# An antibody Fv against an Anaerococcus helix-turn-helix protein

The surface covered by the binder ran from the end of one helix, through a short loop and along the next helix, with a tyrosine and a lysine from a further helix at its edge. It belonged to an HTH cro/C1-type domain-containing protein from Anaerococcus. Every structure and outcome described here was predicted by computation, and none came from an experiment.

Target sequence: MKINSLKIKMIMLEKGYNNGTLADKMGSTRQWLGAVLNRGHATMNYISKLAKALDVEPKEIIKPED

Starting Fv: VH: QVQLVQSGAEVKKPGSSVKVSCKASGGSVSKLRISWVRQAPGQGLEWMGWILRKYDKTNYAQKFQGRVIITADESSNTAYMELNSLKSEDTAVYYCAKFPEGYYDDDDDDSDSKIDIWGQGTMVTVSS VL: DIVLTQTPLSLPVSLGDQASISCRSSQSVLEDDEEYFLHWYLQKPGQSPKLLIYKVSNRASGVPDRFSGSGSGTDFTLKISRVEAEDLGVYFCSQTDEDARRTFGAGTKLELK

A model of the two together, with the target as the first chain:
């Protein structure tokens, strides 16, 4: 599933997260989150945890499929 | 620099419980992911679980789910691992550890992210 | 859970030899194999384990360049170009998943002939 890494990073800036603090809130690692944001896709399970940690709906961070 | 110092060796009977402590210094136990790993004599390493106290999160290996309880006390800066219903195969050295989680050069200031930190280990012997 | 299989379990060497240790995973930890969170640890006799190589090929701080890691897919290798006395001990491969869960290989004992 494609994700909007730029939008995710902008939400992180607005809410005061960095990769480390967001990954910790997700129960993930900084290295895993960094890899996900760099490649621009993740599983639906990871997207769900990411959206929950950011307090947004998954649709706000998923890119439409083309 | 973070250091992890563990409680001393213990001898336990089958069916009892053990609680091993892991005192952090040079950092807050609440801000660290403290992991527990054990090693039976002459055998390999076995990850048991971790705690992130700041976010009240734990994660346990499936093998230990229901028998292990990992906690942390911010006031004493100490993490604990409790293993219940002990069997002879639980005889092992138990380590607490902080593993590096940030191998990227990014905007995080934690300079120790490339270094693992291990406690000295705690021998737990389970025998009748 | 991912199973890591190390070979050999024991590797007798003479000082100055090249050594090679294999780790095979039962499956990839990444969704599409783009990054491998596979690591190598060394446990010297009487000591706690210590990180040697992270993410396949990156040496941890202070690790000499005679240690190198490589691999992709499910097959990974640690090489020591010239074994020194301080390199003796047990080598473990390990992997980390998205939830910071870990598994370890059974270990490879590097020992003198």
């Amino acid at each position: 599933m494609k994700i909007n890494s730029l939008k995710i990073k902008m939400i992180m800036l607005e809410k005061g997260y960095n990769n480390g603090t967001l990954a910790d809130k997700m129960g993930s690692t900084r290295q895993w989150l960094g890899a996900v944001l760099n490649r621009g896709h993740a599983t639906m399970n990871y997207i769900s945890k990411l959206a929950k940690a950011l307090d947004v709906e998954p649709k706000e961070i998923i890119k439409p499929e083309d | 620099q973070v250091q992890l110092v563990q409680s001393g060796a213990e001898v336990k009977k089958p069916g009892s419980s053990v609680k091993v402590s892991c005192k952090a210094s040079g950092g807050s136990v609440s801000k660290l992911r403290i992991s527990w790993v054990r090693q039976a004599p002459g055998q390999g390493l076995e990850w048991m679980g971790w705690i992130l106290r700041k976010y009240d999160k734990t994660n346990y290996a499936q093998k230990f789910q229901g028998r292990v309880i990992i906690t942390a006390d911010e006031s004493s800066n100490t993490a604990y691992m409790e293993l219940n219903s002990l069997k002879s195969e639980d005889t092992a050295v138990y380590y607490c550890a902080k593993f590096p989680e940030g191998y990227y050069d990014d905007d995080d200031d934690d300079s120790d992210s490339k270094i693992d930190i291990w406690g000295q280990g705690t021998m737990v012997t389970v025998s009748s | 859970d991912i199973v890591l299989t190390q070979t050999p379990l024991s590797l007798p060497v003479s000082l100055g030899d090249q050594a090679s240790i294999s780790c095979r995973s039962s499956q990839s930890v990444l969704e599409d194999d783009e990054e491998y969170f596979l690591h190598w640890y060394l446990q010297k006799p009487g000591q706690s384990p210590k990180l040697l190589i992270y993410k396949v090929s990156n040496r941890a701080s202070g690790v000499p360049d005679r240690f190198s890691g490589s691999g992709s897919g499910t097959d990974f290798t640690l090489k020591i170009s010239r074994v020194e006395a301080e390199d003796l001990g047990v080598y473990f491969c390990s992997q980390t998943d998205e939830d910071a869960r870990r598994t370890f290989g059974a270990g490879t004992k590097l020992e003198l002939k």

Numbering runs sequentially along each chain, without an antibody numbering scheme. At the start, the heavy chain covered the target from Asp24 to Gln31, while the light chain reached Trp32, Ala35, Tyr46 and Lys49. Each variant was made from the best design so far, the parent, and compared with it.

## The rim of the interface

The first variant combined heavy-chain isoleucine 115 to leucine, light-chain aspartate 33 to threonine and light-chain lysine 55 to aspartate, and it came out ahead in the prediction. None of these positions held a steady contact with the target before or after. Elsewhere, heavy-chain Tyr103 left the target's Gln31 and light-chain Phe37 left its Ala35. The contacts did not explain the gain, and no single swap could be credited. All three were carried forward.

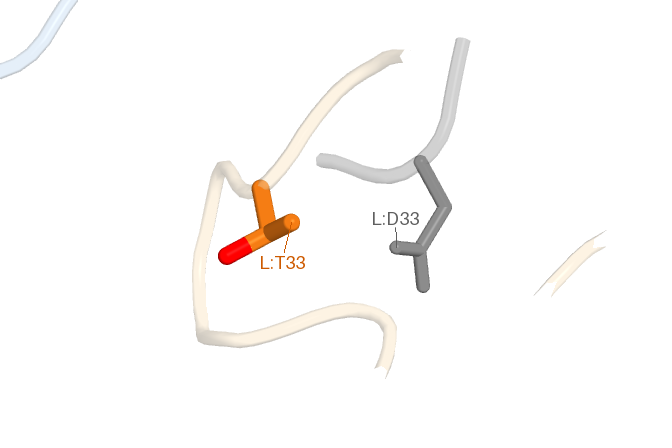
Light-chain aspartate 33 to threonine, with the old binder laid onto the new pose, the old side chain gray and the new one orange; target residues, blue in these close-ups, are too distant to be drawn here. Only one of the repeated predictions is pictured each time, with dashes for its possible hydrogen bonds; some don't hold up in repeat predictions, and the text doesn't count them.

Changing heavy-chain lysine 57 to asparagine, in CDR-H2, was predicted to weaken binding. The lysine had rested against the target's Gly27, whereas the asparagine hydrogen-bonded to the backbone of Asp24. That bond apparently did not make up for losing a long, positively charged side chain.

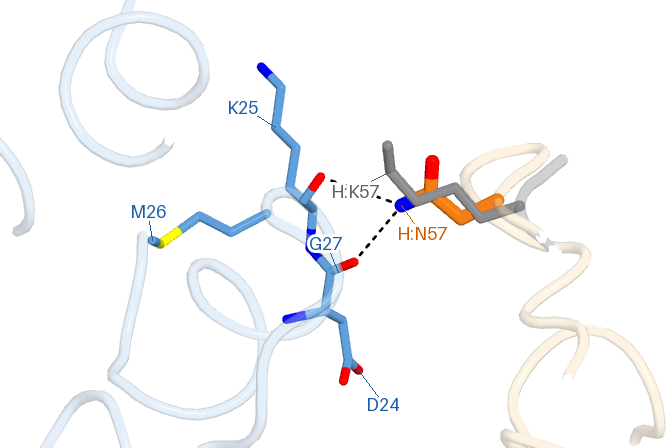
Heavy-chain lysine 57 to asparagine, with target Asp24, Lys25, Met26 and Gly27.

## CDR-L3 and the tip of CDR-H3

With light-chain aspartate 99 swapped to arginine, the design fell far behind in the prediction. The aspartate had formed a salt bridge with the target's Lys49, and the variant could not be placed on the target with confidence. Putting a positive charge opposite that lysine probably turned attraction into repulsion.

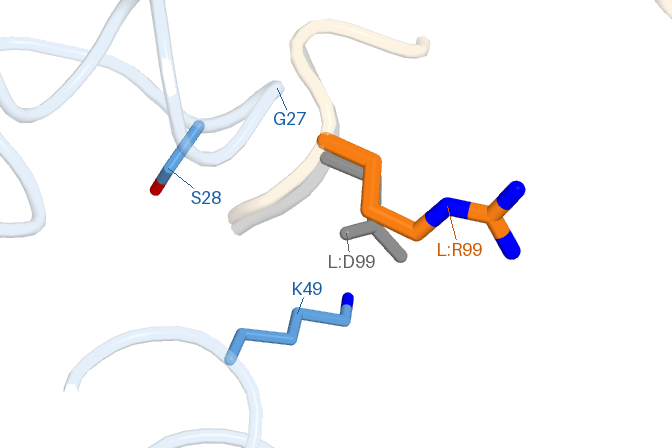
Light-chain aspartate 99 to arginine, with target Gly27, Ser28 and Lys49.

Heavy-chain aspartate 106 to histidine gave what was expected to be a weaker binder. Neither residue at this CDR-H3 position touched the target steadily. Light-chain Val29 gained contact with the target's Trp32 while heavy-chain Lys57 lost Gly27, so any effect seemed indirect.

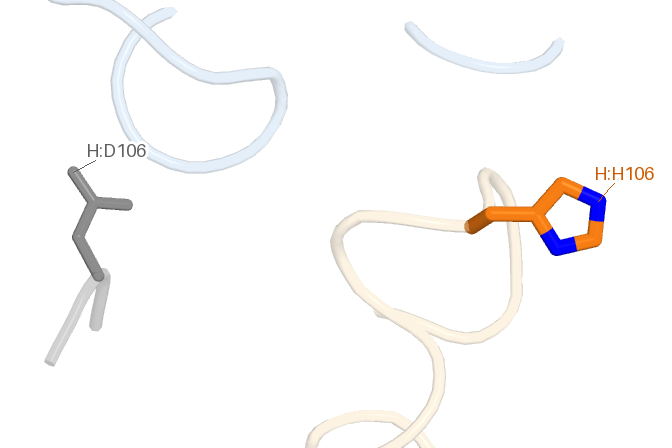
Heavy-chain aspartate 106 to histidine, with the old binder laid onto the new pose and no target residue close enough to draw.

Taking the same aspartate 106 to tyrosine also came out behind in the prediction. Again the position made no lasting contact. A bulky ring may have suited the loop's own conformation poorly, but the contacts offered no explanation.

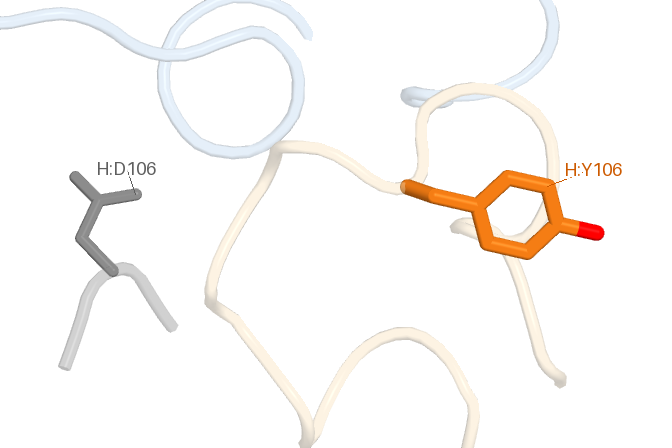
Heavy-chain aspartate 106 to tyrosine, with the old binder laid onto the new pose and no target residue in range.

## Around the target's Asp24 and Gly27

Heavy-chain tryptophan 50 to tyrosine was predicted to destabilize the complex. The tryptophan, in CDR-H2, had lain against the target's Gly27, which the tyrosine only grazed, although heavy-chain Lys57 gained a hydrogen bond to the backbone of Lys25. Glycine leaves its backbone exposed, and the broader indole probably covered it better.

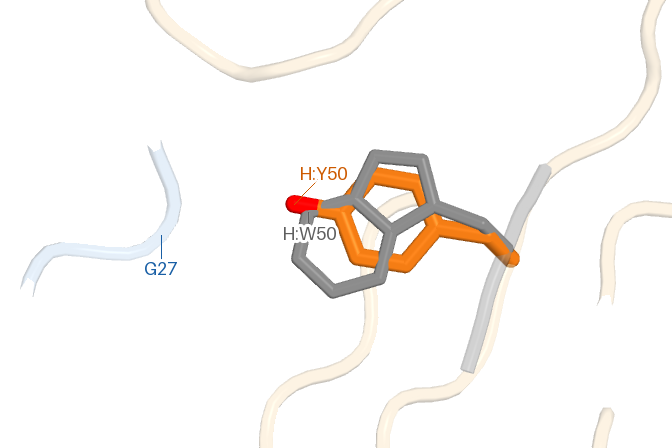
Heavy-chain tryptophan 50 to tyrosine, with target Gly27.

Replacing heavy-chain arginine 33 with proline, in CDR-H1, was expected to give a far weaker binder. The arginine had made both a salt bridge to the target's Asp24 and a hydrogen bond to the backbone of Ser28. Proline can do neither, which plausibly explained why no reliable pose emerged; it may also have distorted the local backbone.

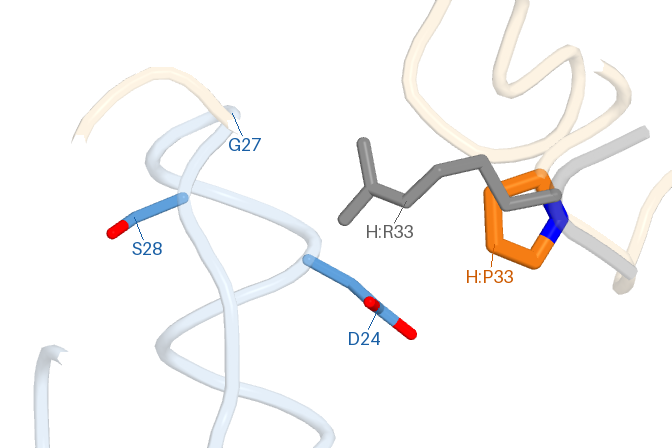
Heavy-chain arginine 33 to proline, with target Asp24, Gly27 and Ser28.

A variant pairing heavy-chain tyrosine 55 to aspartate with light-chain aspartate 55 to asparagine was predicted to bind more tightly. The tyrosine had leaned on the target's Asp24 and Lys25; its replacement touched only Asp24, bringing like charges close, which is normally a cost. In CDR-L2, the new asparagine brushed the target's Gln31, where the aspartate had made no steady contact. Heavy-chain Lys57 also gained a hydrogen bond to the backbone of Lys25. Which swap helped was unresolved, and both passed into the new parent.

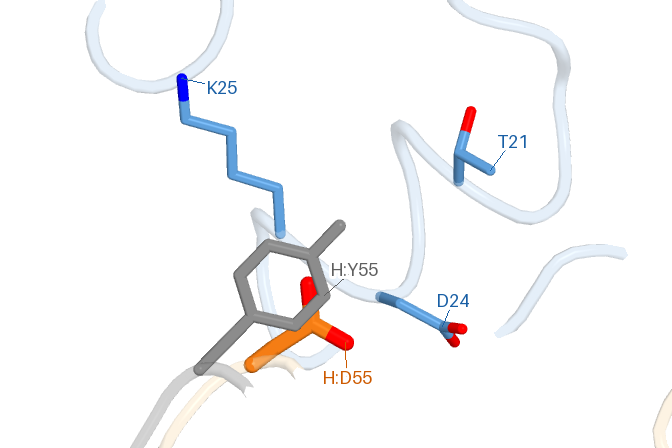
Heavy-chain tyrosine 55 to aspartate, with target Thr21, Asp24 and Lys25.

## The light-chain loops and the Trp32 helix

Returning heavy-chain aspartate 55 to tyrosine, together with light-chain threonine 33 to phenylalanine, put the design behind in the prediction. The tyrosine regained the target's Lys25 and removed the like-charge pairing with Asp24. In this parent, light-chain Thr33 of CDR-L1 had come to sit against the target's Trp32, Ala35 and Val36, whereas phenylalanine met Ala35 and Arg39. The ring may have been too large for that spot, though either swap could have caused the loss.

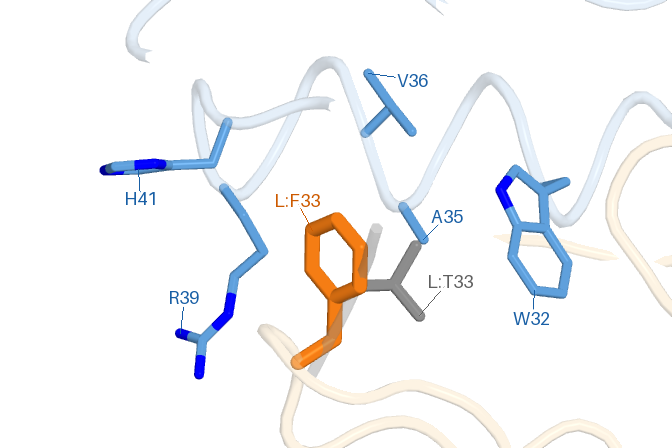
Light-chain threonine 33 to phenylalanine, with target Trp32, Ala35, Val36, Arg39 and His41.

Light-chain arginine 102 to leucine, in CDR-L3, was predicted to stabilize the complex and became part of the parent. Neither side chain contacted the target steadily, but the pose shifted. Heavy-chain Ser111 gained a hydrogen bond to the target's Gln31, and heavy-chain Asp112 settled against Thr29 and bonded to the backbone of Arg30. Heavy-chain Lys57 gave up its packing against target residues 25 to 27. The swap seemed to act indirectly, perhaps by letting CDR-H3 sit closer.

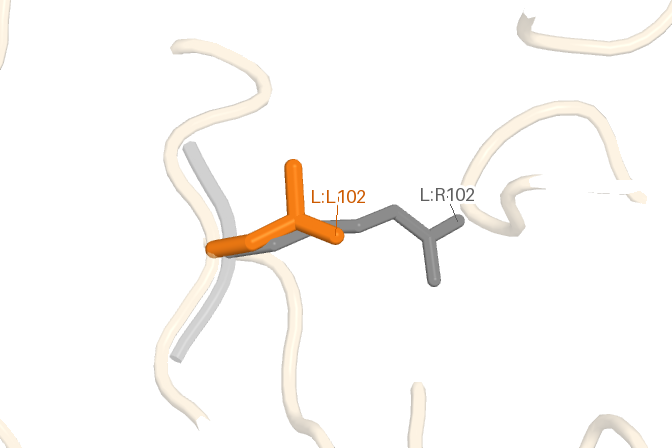
Light-chain arginine 102 to leucine, with no target residue near enough to draw.

## CDR-H3 and its neighbors

Heavy-chain tyrosine 103 to arginine, made with heavy-chain aspartate 109 to glutamate, left predicted binding about the same. Position 103 had no steady contact with either residue, and the longer glutamate just reached the target's Arg30, which the aspartate had not. So marginal a contact presumably added little, and the parent was kept.

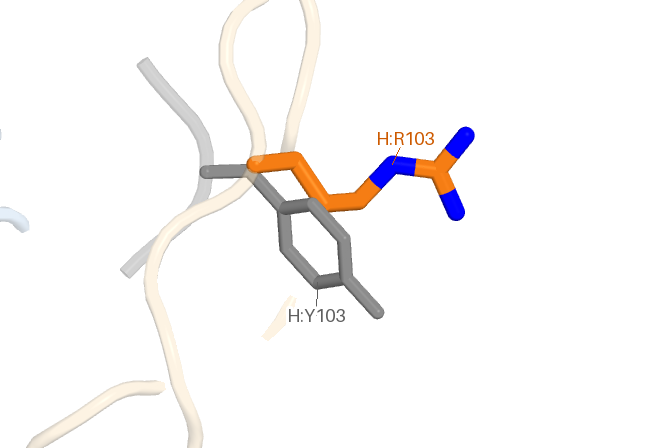
Heavy-chain tyrosine 103 to arginine, with no target residue in range.

Heavy-chain aspartate 106 to asparagine came out roughly level in the prediction and was not adopted. Neither residue engaged the target. Set beside histidine and tyrosine, which were tried on an earlier parent, this suggested that a small polar side chain mattered more here than the charge.

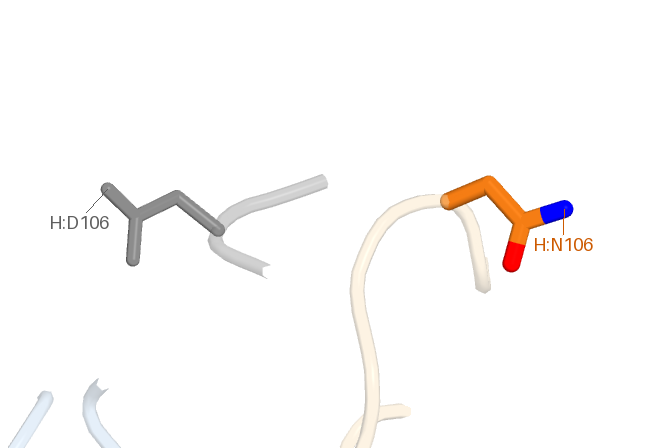
Heavy-chain aspartate 106 to asparagine, with the old binder laid onto the new pose and no target residue close enough to show.

Swapping heavy-chain tyrosine 104 to histidine made no clear difference to predicted binding, so the parent stood. The tyrosine no longer held a steady contact, and the histidine only skimmed the target's Asn18, probably too lightly to matter.

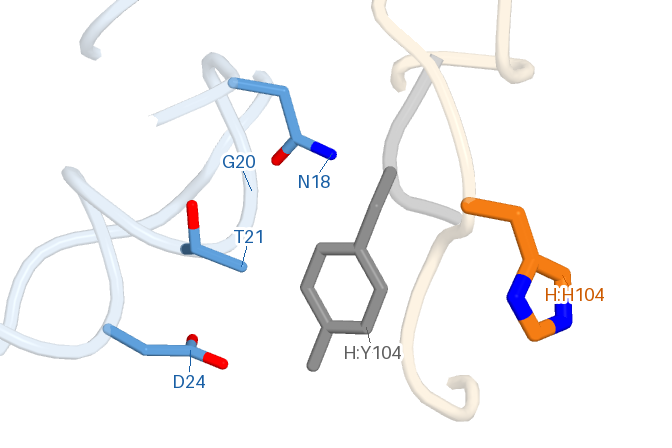
Heavy-chain tyrosine 104 to histidine, with target Asn18, Gly20, Thr21 and Asp24.

The combination of heavy-chain serine 111 to glutamine and light-chain alanine 100 to lysine was predicted to bind far more weakly. The serine had hydrogen-bonded to the target's Gln31, and the alanine had lightly touched Gly27 and Thr29. No convincing pose remained. Either longer side chain could have crowded the interface.

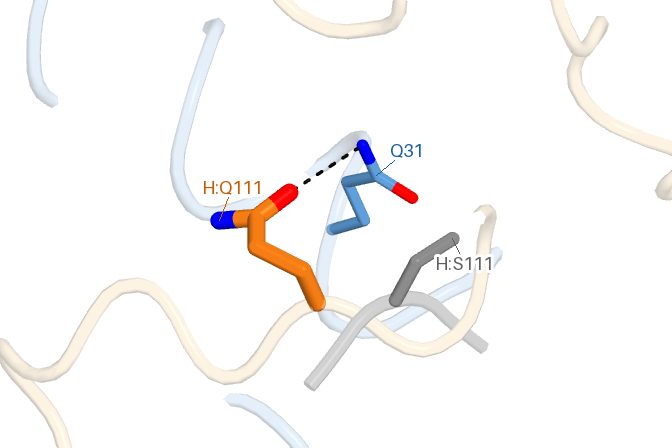
Heavy-chain serine 111 to glutamine, with target Gln31.

Three heavy-chain swaps together, arginine 33 to leucine, tyrosine 103 to phenylalanine and serine 111 to threonine, came out far behind in the prediction. The model found no dependable placement. Leucine could not reproduce the arginine's bonds to the target's Asp24 and Ser28, making it the likeliest cause given the proline result. Threonine might also have disturbed the serine's bond to Gln31, while Tyr103 had no steady contact to lose.

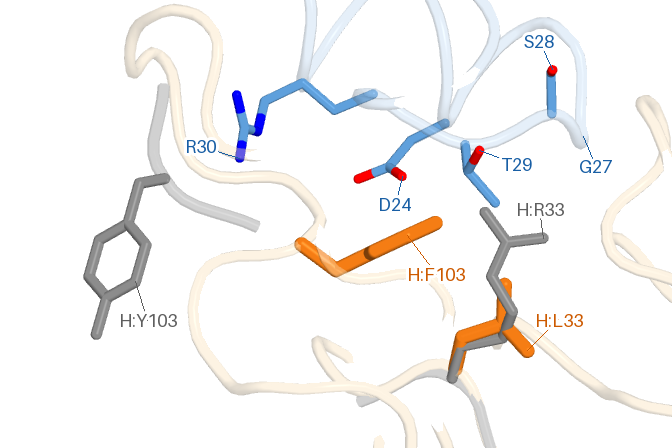
Heavy-chain tyrosine 103 to phenylalanine and arginine 33 to leucine, with the variant laid onto the earlier design's pose beside target Asp24, Gly27, Ser28, Thr29 and Arg30.

## The interface as a whole

The best design was the variant that introduced light-chain Leu102. It also carried heavy-chain Asp55 and Leu115 and light-chain Thr33 and Asn55. It was predicted to bind far more tightly than the starting Fv, with a confidently modelled interface.

Final Fv: VH: QVQLVQSGAEVKKPGSSVKVSCKASGGSVSKLRISWVRQAPGQGLEWMGWILRKDDKTNYAQKFQGRVIITADESSNTAYMELNSLKSEDTAVYYCAKFPEGYYDDDDDDSDSKLDIWGQGTMVTVSS VL: DIVLTQTPLSLPVSLGDQASISCRSSQSVLEDTEEYFLHWYLQKPGQSPKLLIYNVSNRASGVPDRFSGSGSGTDFTLKISRVEAEDLGVYFCSQTDEDARLTFGAGTKLELK

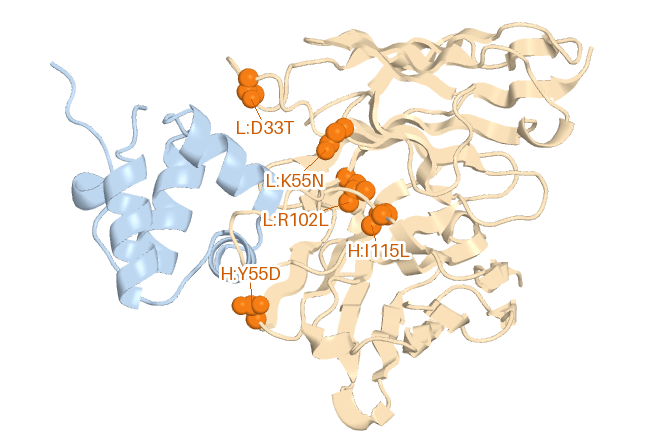
The final complex, with the target pale blue, the binder pale orange and the side chains that differ from the start as orange spheres.

The predictions favored complementary charges at two sites: heavy-chain Arg33 against the target's Asp24, joined in the final model by heavy-chain Lys54, and light-chain Glu98 and Asp99 against its Lys49. Near the target's Gly27, they preferred a broad tryptophan at heavy-chain 50 and lysine over asparagine at heavy-chain 57.

In the favored pose, the target's Gln31 took hydrogen bonds from heavy-chain Ser111 and Ser113 and light-chain Glu35 and Asn55. Its Trp32 was covered by light-chain Val29, Leu30 and Phe37, though these hydrophobic contacts were not tested individually. Away from the target, leucine was preferred to arginine at light-chain 102.

The predictions argued against removing heavy-chain Arg33, placing a positive charge opposite the target's Lys49, or putting a ring at heavy-chain 106. Less certainly, since the swaps came in combination, they discouraged larger side chains at heavy-chain 111 and light-chain 33 and 100.